Nanobody substitutions against an enterobacterial SH3 domain-containing protein

The target is an SH3 domain-containing protein from Enterobacterales.

Target sequence: MKALIILLLSFSPMISHAEDYCSSVSDKADTERAIIPSSDSGYKVSGKGRAYFYSAPDEKCAIKNLFIIPGDLVNASADYNNYTYIMYFTKDGKDVEGWVKSNQLTPTGTGIGPSDNN

Starting nanobody (numbered sequentially, not by an antibody scheme): QVQLVESGGGLVQAGGSLRLSCAASGRTFIVNSMGWFRQAQGKEREFVATINLNNGKTYYTNSVKGRFTISRDDATNTVYLQMNSLKPEDTAIYYCAARLGLYDEVGLDPDDYNYWGQGTQVTVSS

This is the structural model for those sequences.
Amino acid sequence: MKALIILLLSFSPMISHAEDYCSSVSDKADTERAIIPSSDSGYKVSGKGRAYFYSAPDEKCAIKNLFIIPGDLVNASADYNNYTYIMYFTKDGKDVEGWVKSNQLTPTGTGIGPSDNN
Amino acid sequence: QVQLVESGGGLVQAGGSLRLSCAASGRTFIVNSMGWFRQAQGKEREFVATINLNNGKTYYTNSVKGRFTISRDDATNTVYLQMNSLKPEDTAIYYCAARLGLYDEVGLDPDDYNYWGQGTQVTVSS
């Protein structure tokens, strides 16, 4: 009679919180996003009103008080679900990044590095 | 994400002084202002003092003007509330709060603040 080996696998469930929702949305966006080439990365905030940052591309994930305004220049790196991931540099050279609603941004026709068409 | 840790609360007799400290950590460079709010038992959380971290401008609720001073140590990312001439009506839980932003705006409403400390009790006996 051969001994029966019982393998016990235990997984401790992680407690889900409201912030876990935005992390899961962000993780999905990271796998599904459309990449914007660096040569096409130049955008500006357009239209009227404040362009708020989102921690993930979802209405529930807005970051209170963190916004940029029309005319501000940004570098965009991805699109997902009507949100664009951007980087904004402050005048003192610090960077702020996050998702912004795509309809508040307009391409400038500029970017970083050589264009693929050149 | 910004984490805030308060200290310096306690029991003090009327006319006494306390200094509250709030240490900020994390992505503190996007914090536009820091402030203190208080909540007495059975009351709404109310504004006490705030300091703009870009220009140093301070704001106080009327009942603490001339008695309380908010200040900042940039080297340690710490904000202080010096409380002098304490009165029994100053008894409350004192909360440190941080407001994000890239543009100078004054936040006097608790709903304008992004991050909160756990609070520190101040009790002023008569």

All structures and binding effects described here are computed rather than measured.

The first variant, Y103A in the nanobody's CDR3, is predicted to weaken binding drastically. Y103 lies against target F67 and I69 and hydrogen bonds to target D72. Alanine has neither the ring nor the hydroxyl, which probably explains why no reliable complex emerges. The starting design remains the current lead.

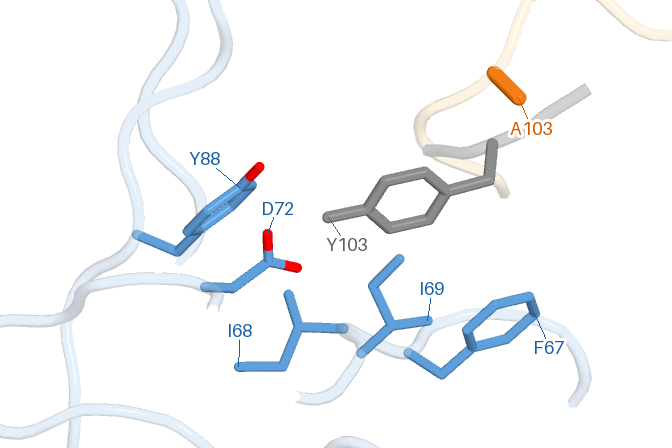
Y103A near target F67, I69 and D72, with the old side chain gray, the new one orange and target residues blue. Dashes in these pictures mark polar contacts in a single prediction; the text follows the consensus of the predictions, so the two can differ.

With F29S and I30L together in CDR1, the modelled interface improves. F29 rested against target K94, whereas S29 makes a backbone hydrogen bond to it. I30 only grazed target V96, but L30 packs against both V96 and L66, so leucine's shape may suit this hydrophobic patch better. The pair becomes the current lead, though this comparison cannot divide the credit.

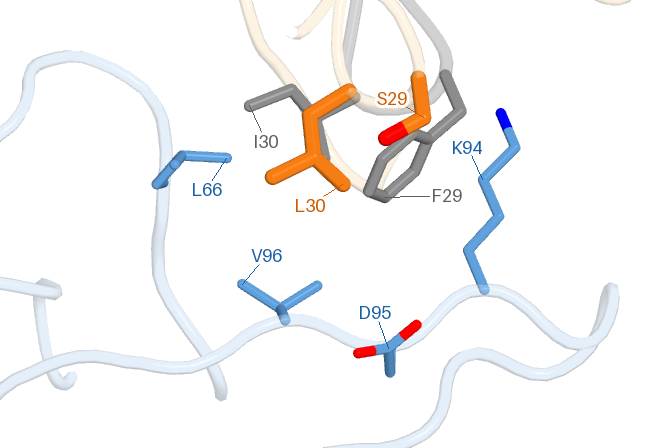
F29S and I30L beside target L66, K94 and V96.

E105H in CDR3 leaves predicted binding essentially unchanged. The glutamate's salt bridge to target R50 disappears, histidine finds no lasting partner, and nanobody R99 loses its hydrogen bond to target N65. Neither interaction seems essential, perhaps because water competes well for such polar groups. The current lead keeps E105.

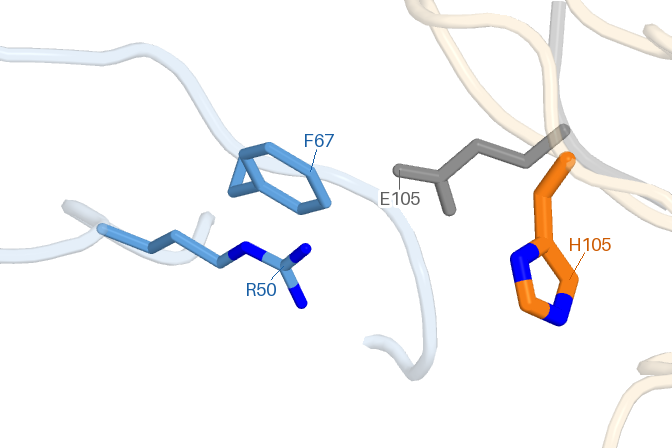
E105H with target R50 and F67.

S29F, which restores the original phenylalanine while keeping L30, is predicted to diminish binding. F29 retains the backbone hydrogen bond to target K94 and adds packing against it, so the contacts do not explain the loss. The comparison does show that serine is preferred here in its own right, and S29 stays.

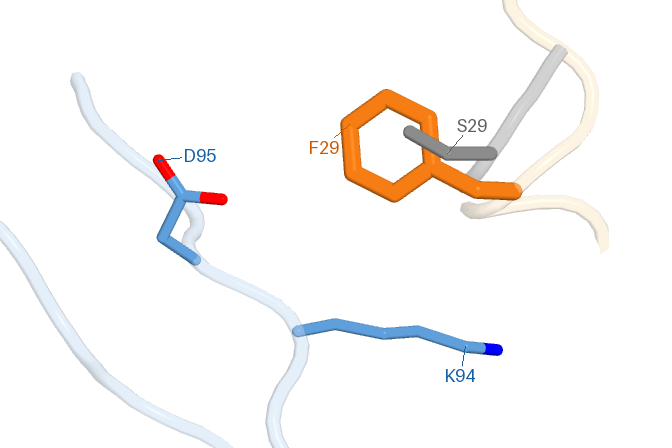
S29F next to target K94 and D95.

The Y103L variant is predicted to bind worse than the current lead. Leucine still packs against target F67 but cannot make the tyrosine's hydrogen bond to target D72. The setback is smaller than with alanine, suggesting that hydrophobic bulk does part of the job and the hydroxyl-bearing ring does the rest. Y103 is retained.

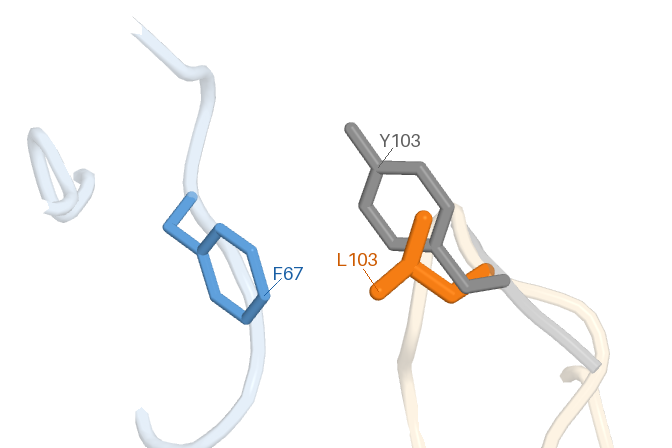
Y103L and target F67, with the old binder laid onto the new pose.

When L102F and Y103P are combined in CDR3, the modelled interface deteriorates severely, leaving no dependable binding geometry. In the current lead, L102 nestles against target L66, Y88 and V96, where phenylalanine may be too large. Proline removes the tyrosine's contacts with target F67 and D72 and also constrains the backbone. Either could be responsible, and neither is kept.

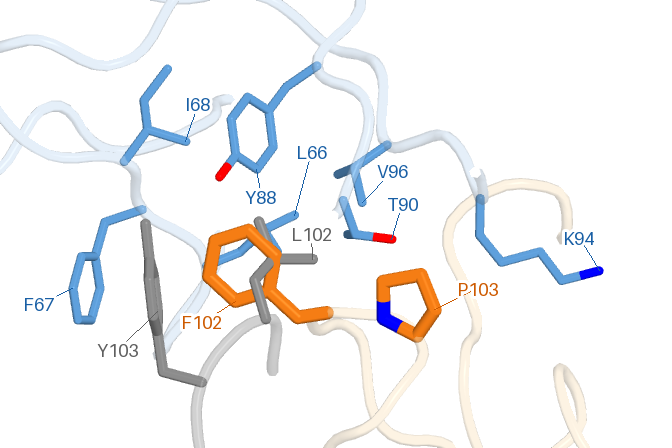
L102F and Y103P among target L66, F67, Y88 and V96.

R99F in CDR3 is predicted to weaken binding sharply, and the nanobody can no longer be placed with confidence. R99 both packs against target N65 and hydrogen bonds to it. Losing that bond was tolerated in the E105H variant, so the likelier problem is exchanging a long, flexible, charged side chain for a rigid nonpolar ring. R99 stays.

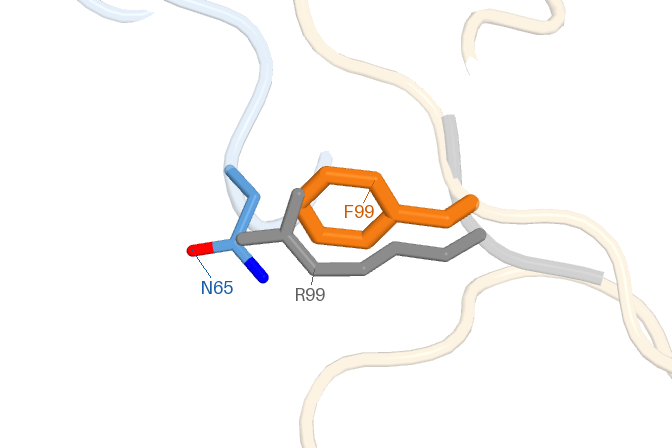
R99F beside target N65.

A variant combining S29F in CDR1 with G107D and N114Q in CDR3 is predicted to bind far worse, with no trustworthy pose. S29F was already unfavorable alone. G107 has no steady target contact, but aspartate could restrict a loop shape that glycine allows. N114 hydrogen bonds to target N65 and the backbone of target K64, and the longer glutamine may not fit that geometry. The blame cannot be apportioned, and all three are dropped.

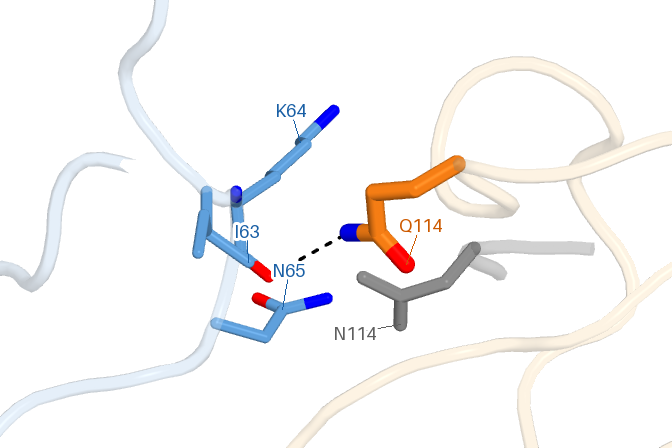
N114Q near target I63, K64 and N65.

L100T in CDR3 is predicted to diminish binding greatly, leaving the docking uncertain. L100 only brushes target I63, K64 and N65, so its direct contacts hardly account for such a loss. One possibility is that a large hydrophobic side chain here supports the CDR3 conformation in a way that the smaller, polar threonine cannot. The current lead is unchanged.

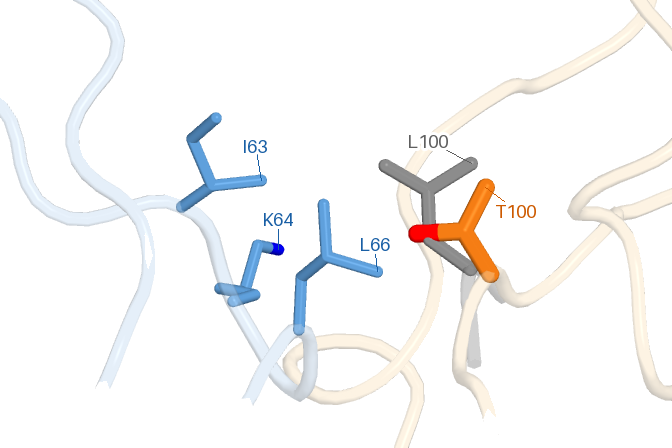
L100T with target I63, K64 and L66.

The modelled interface deteriorates with S29I and L30T in CDR1 plus V106P in CDR3. I29 packs against target K94 but lacks the serine's backbone hydrogen bond. T30 still reaches target L66 and V96, though with less nonpolar surface to offer than leucine. Neither valine nor proline at 106 holds a target contact, while nanobody N114 loses its hydrogen bond to target N65. Any of these changes could contribute, and the variant is set aside.

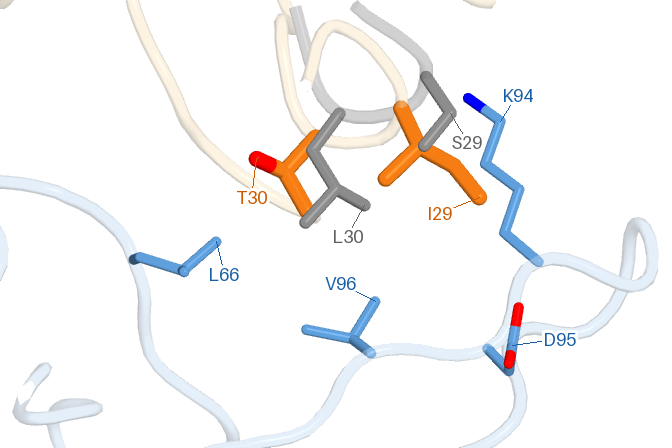
S29I and L30T beside target L66, K94 and V96.

Together, S29F, L30I and N32I in CDR1 are predicted to weaken binding. F29 leans on target K94 without the backbone hydrogen bond, and I30 loses target L66 and only skims V96. Nanobody L102 also loses its packing against V96, while position 32 has no persistent contact before or after. Restoring the original pair at 29 and 30 seems to loosen the fit around the hydrophobic patch, although N32I may play a part. None is carried forward.

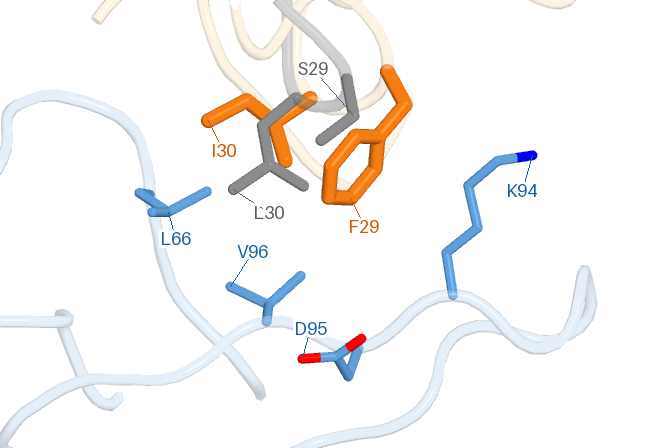
S29F and L30I near target L66, K94 and V96.

Pairing R99K with L102S in CDR3 is predicted to diminish binding severely and yields no credible complex. Lysine keeps the positive charge but lacks arginine's flat guanidinium group and may engage target N65 less well. Serine is too small and polar to replace leucine against target L66, Y88 and V96. That makes L102S a plausible culprit, but it is not tested alone. Both substitutions are discarded.

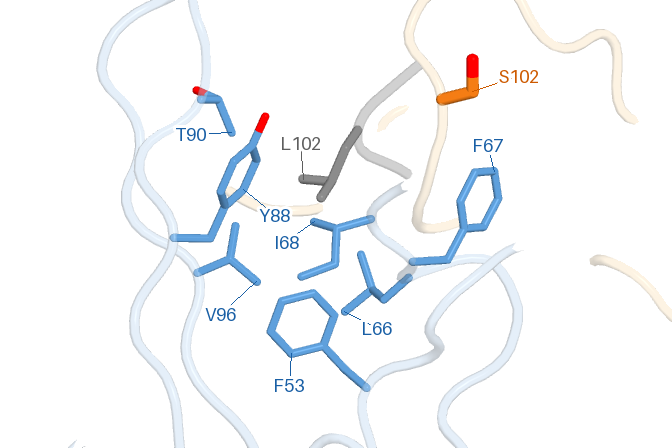
L102S among target L66, Y88 and V96, with the variant laid onto the earlier design's pose.

N32R in CDR1 is predicted to strengthen binding. The asparagine had no steady target contact, whereas the longer arginine just reaches target D92. Attraction between their opposite charges is a reasonable explanation, although the contact is marginal and does not amount to a salt bridge. R32 joins the current lead.

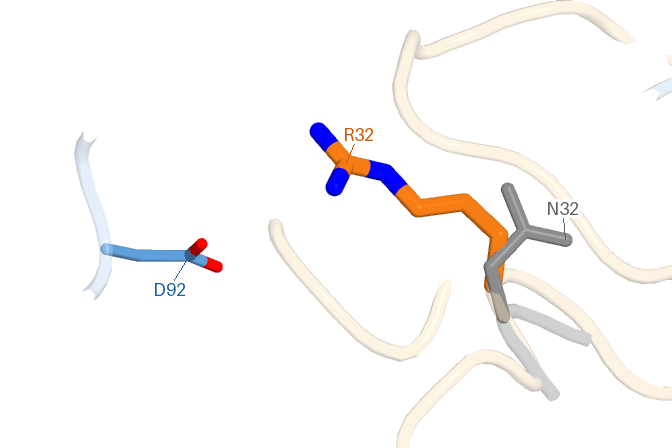
N32R and target D92.

K57I in CDR2, together with L100I and D109E in CDR3, is predicted to boost binding. Positions 57 and 109 make no lasting target contact with either residue. I100 keeps the leucine's light touches on target I63, K64 and N65 and adds one on L66, which explains little of the gain. Isoleucine is branched like threonine but as large and nonpolar as leucine, consistent with a need for hydrophobic bulk here. All three enter the current lead, with their individual effects unresolved.

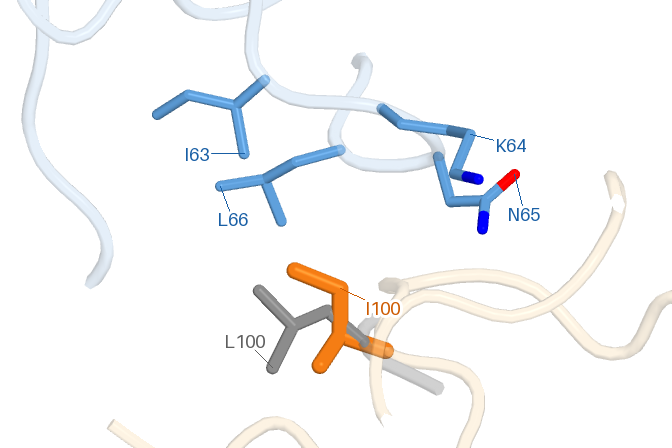
L100I alongside target I63, K64, N65 and L66.

With S29D in CDR1 and G101F and Y113D in CDR3, the variant is predicted to bind much worse, and its placement becomes unreliable. G101 sits just within reach of target N65 and L66, where a phenyl ring may not fit. S29 and Y113 make backbone hydrogen bonds to target K94 and K64, respectively. Aspartate could in principle keep those bonds, but might disturb the loops that position them. The causes cannot be separated, and the current lead stands.

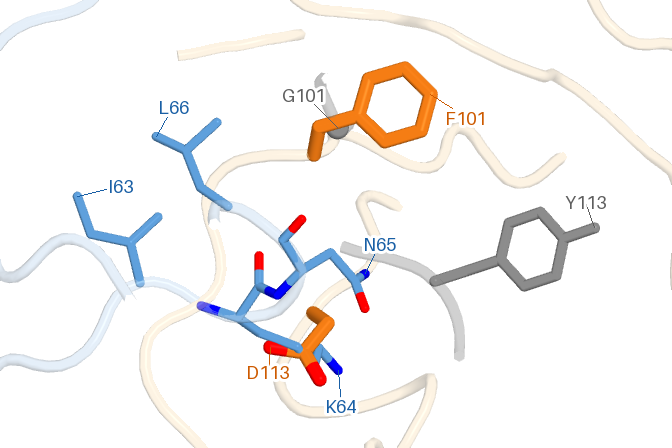
G101F and Y113D near target I63, K64, N65 and L66, with the variant laid onto the earlier design's pose.

The best design overall carries F29S, I30L, N32R, K57I, L100I and D109E. It is predicted to bind far better than the starting nanobody, and its interface is modelled with confidence.

Final sequence: QVQLVESGGGLVQAGGSLRLSCAASGRTSLVRSMGWFRQAQGKEREFVATINLNNGITYYTNSVKGRFTISRDDATNTVYLQMNSLKPEDTAIYYCAARIGLYDEVGLEPDDYNYWGQGTQVTVSS

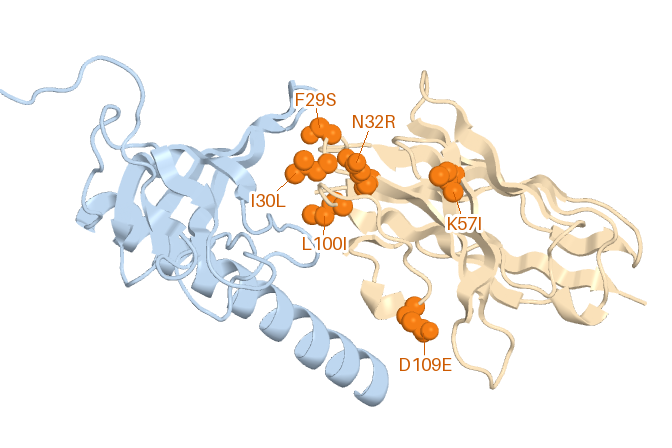
The whole final complex, with the target pale blue, the nanobody pale orange and side chains that differ from the start as orange spheres.

For this target, the predictions favor a binder that covers a hydrophobic patch and engages the polar groups beside it. Nanobody L102 packs against target L66, Y88 and V96, with L30 joining it on L66 and V96, though neither leucine is tested in isolation. Position 103 favors tyrosine, which can both lie against target F67 and I69 and reach D72. On the polar side, nanobody R99 and N114 hydrogen bond to target N65, and backbone hydrogen bonds tie nanobody residues 111 to 114 to target K64 and N65.

Around that core, the predictions favor serine at 29 beside target K94, arginine at 32 near target D92, and leucine or isoleucine at 100. The salt bridge from nanobody E105 to target R50 appears dispensable. The clearest things to avoid are alanine or leucine at 103, phenylalanine at 29 or 99, and threonine at 100. Replacing L102, G101, G107, Y113 or N114 also calls for caution, although the evidence there comes only from combined substitutions.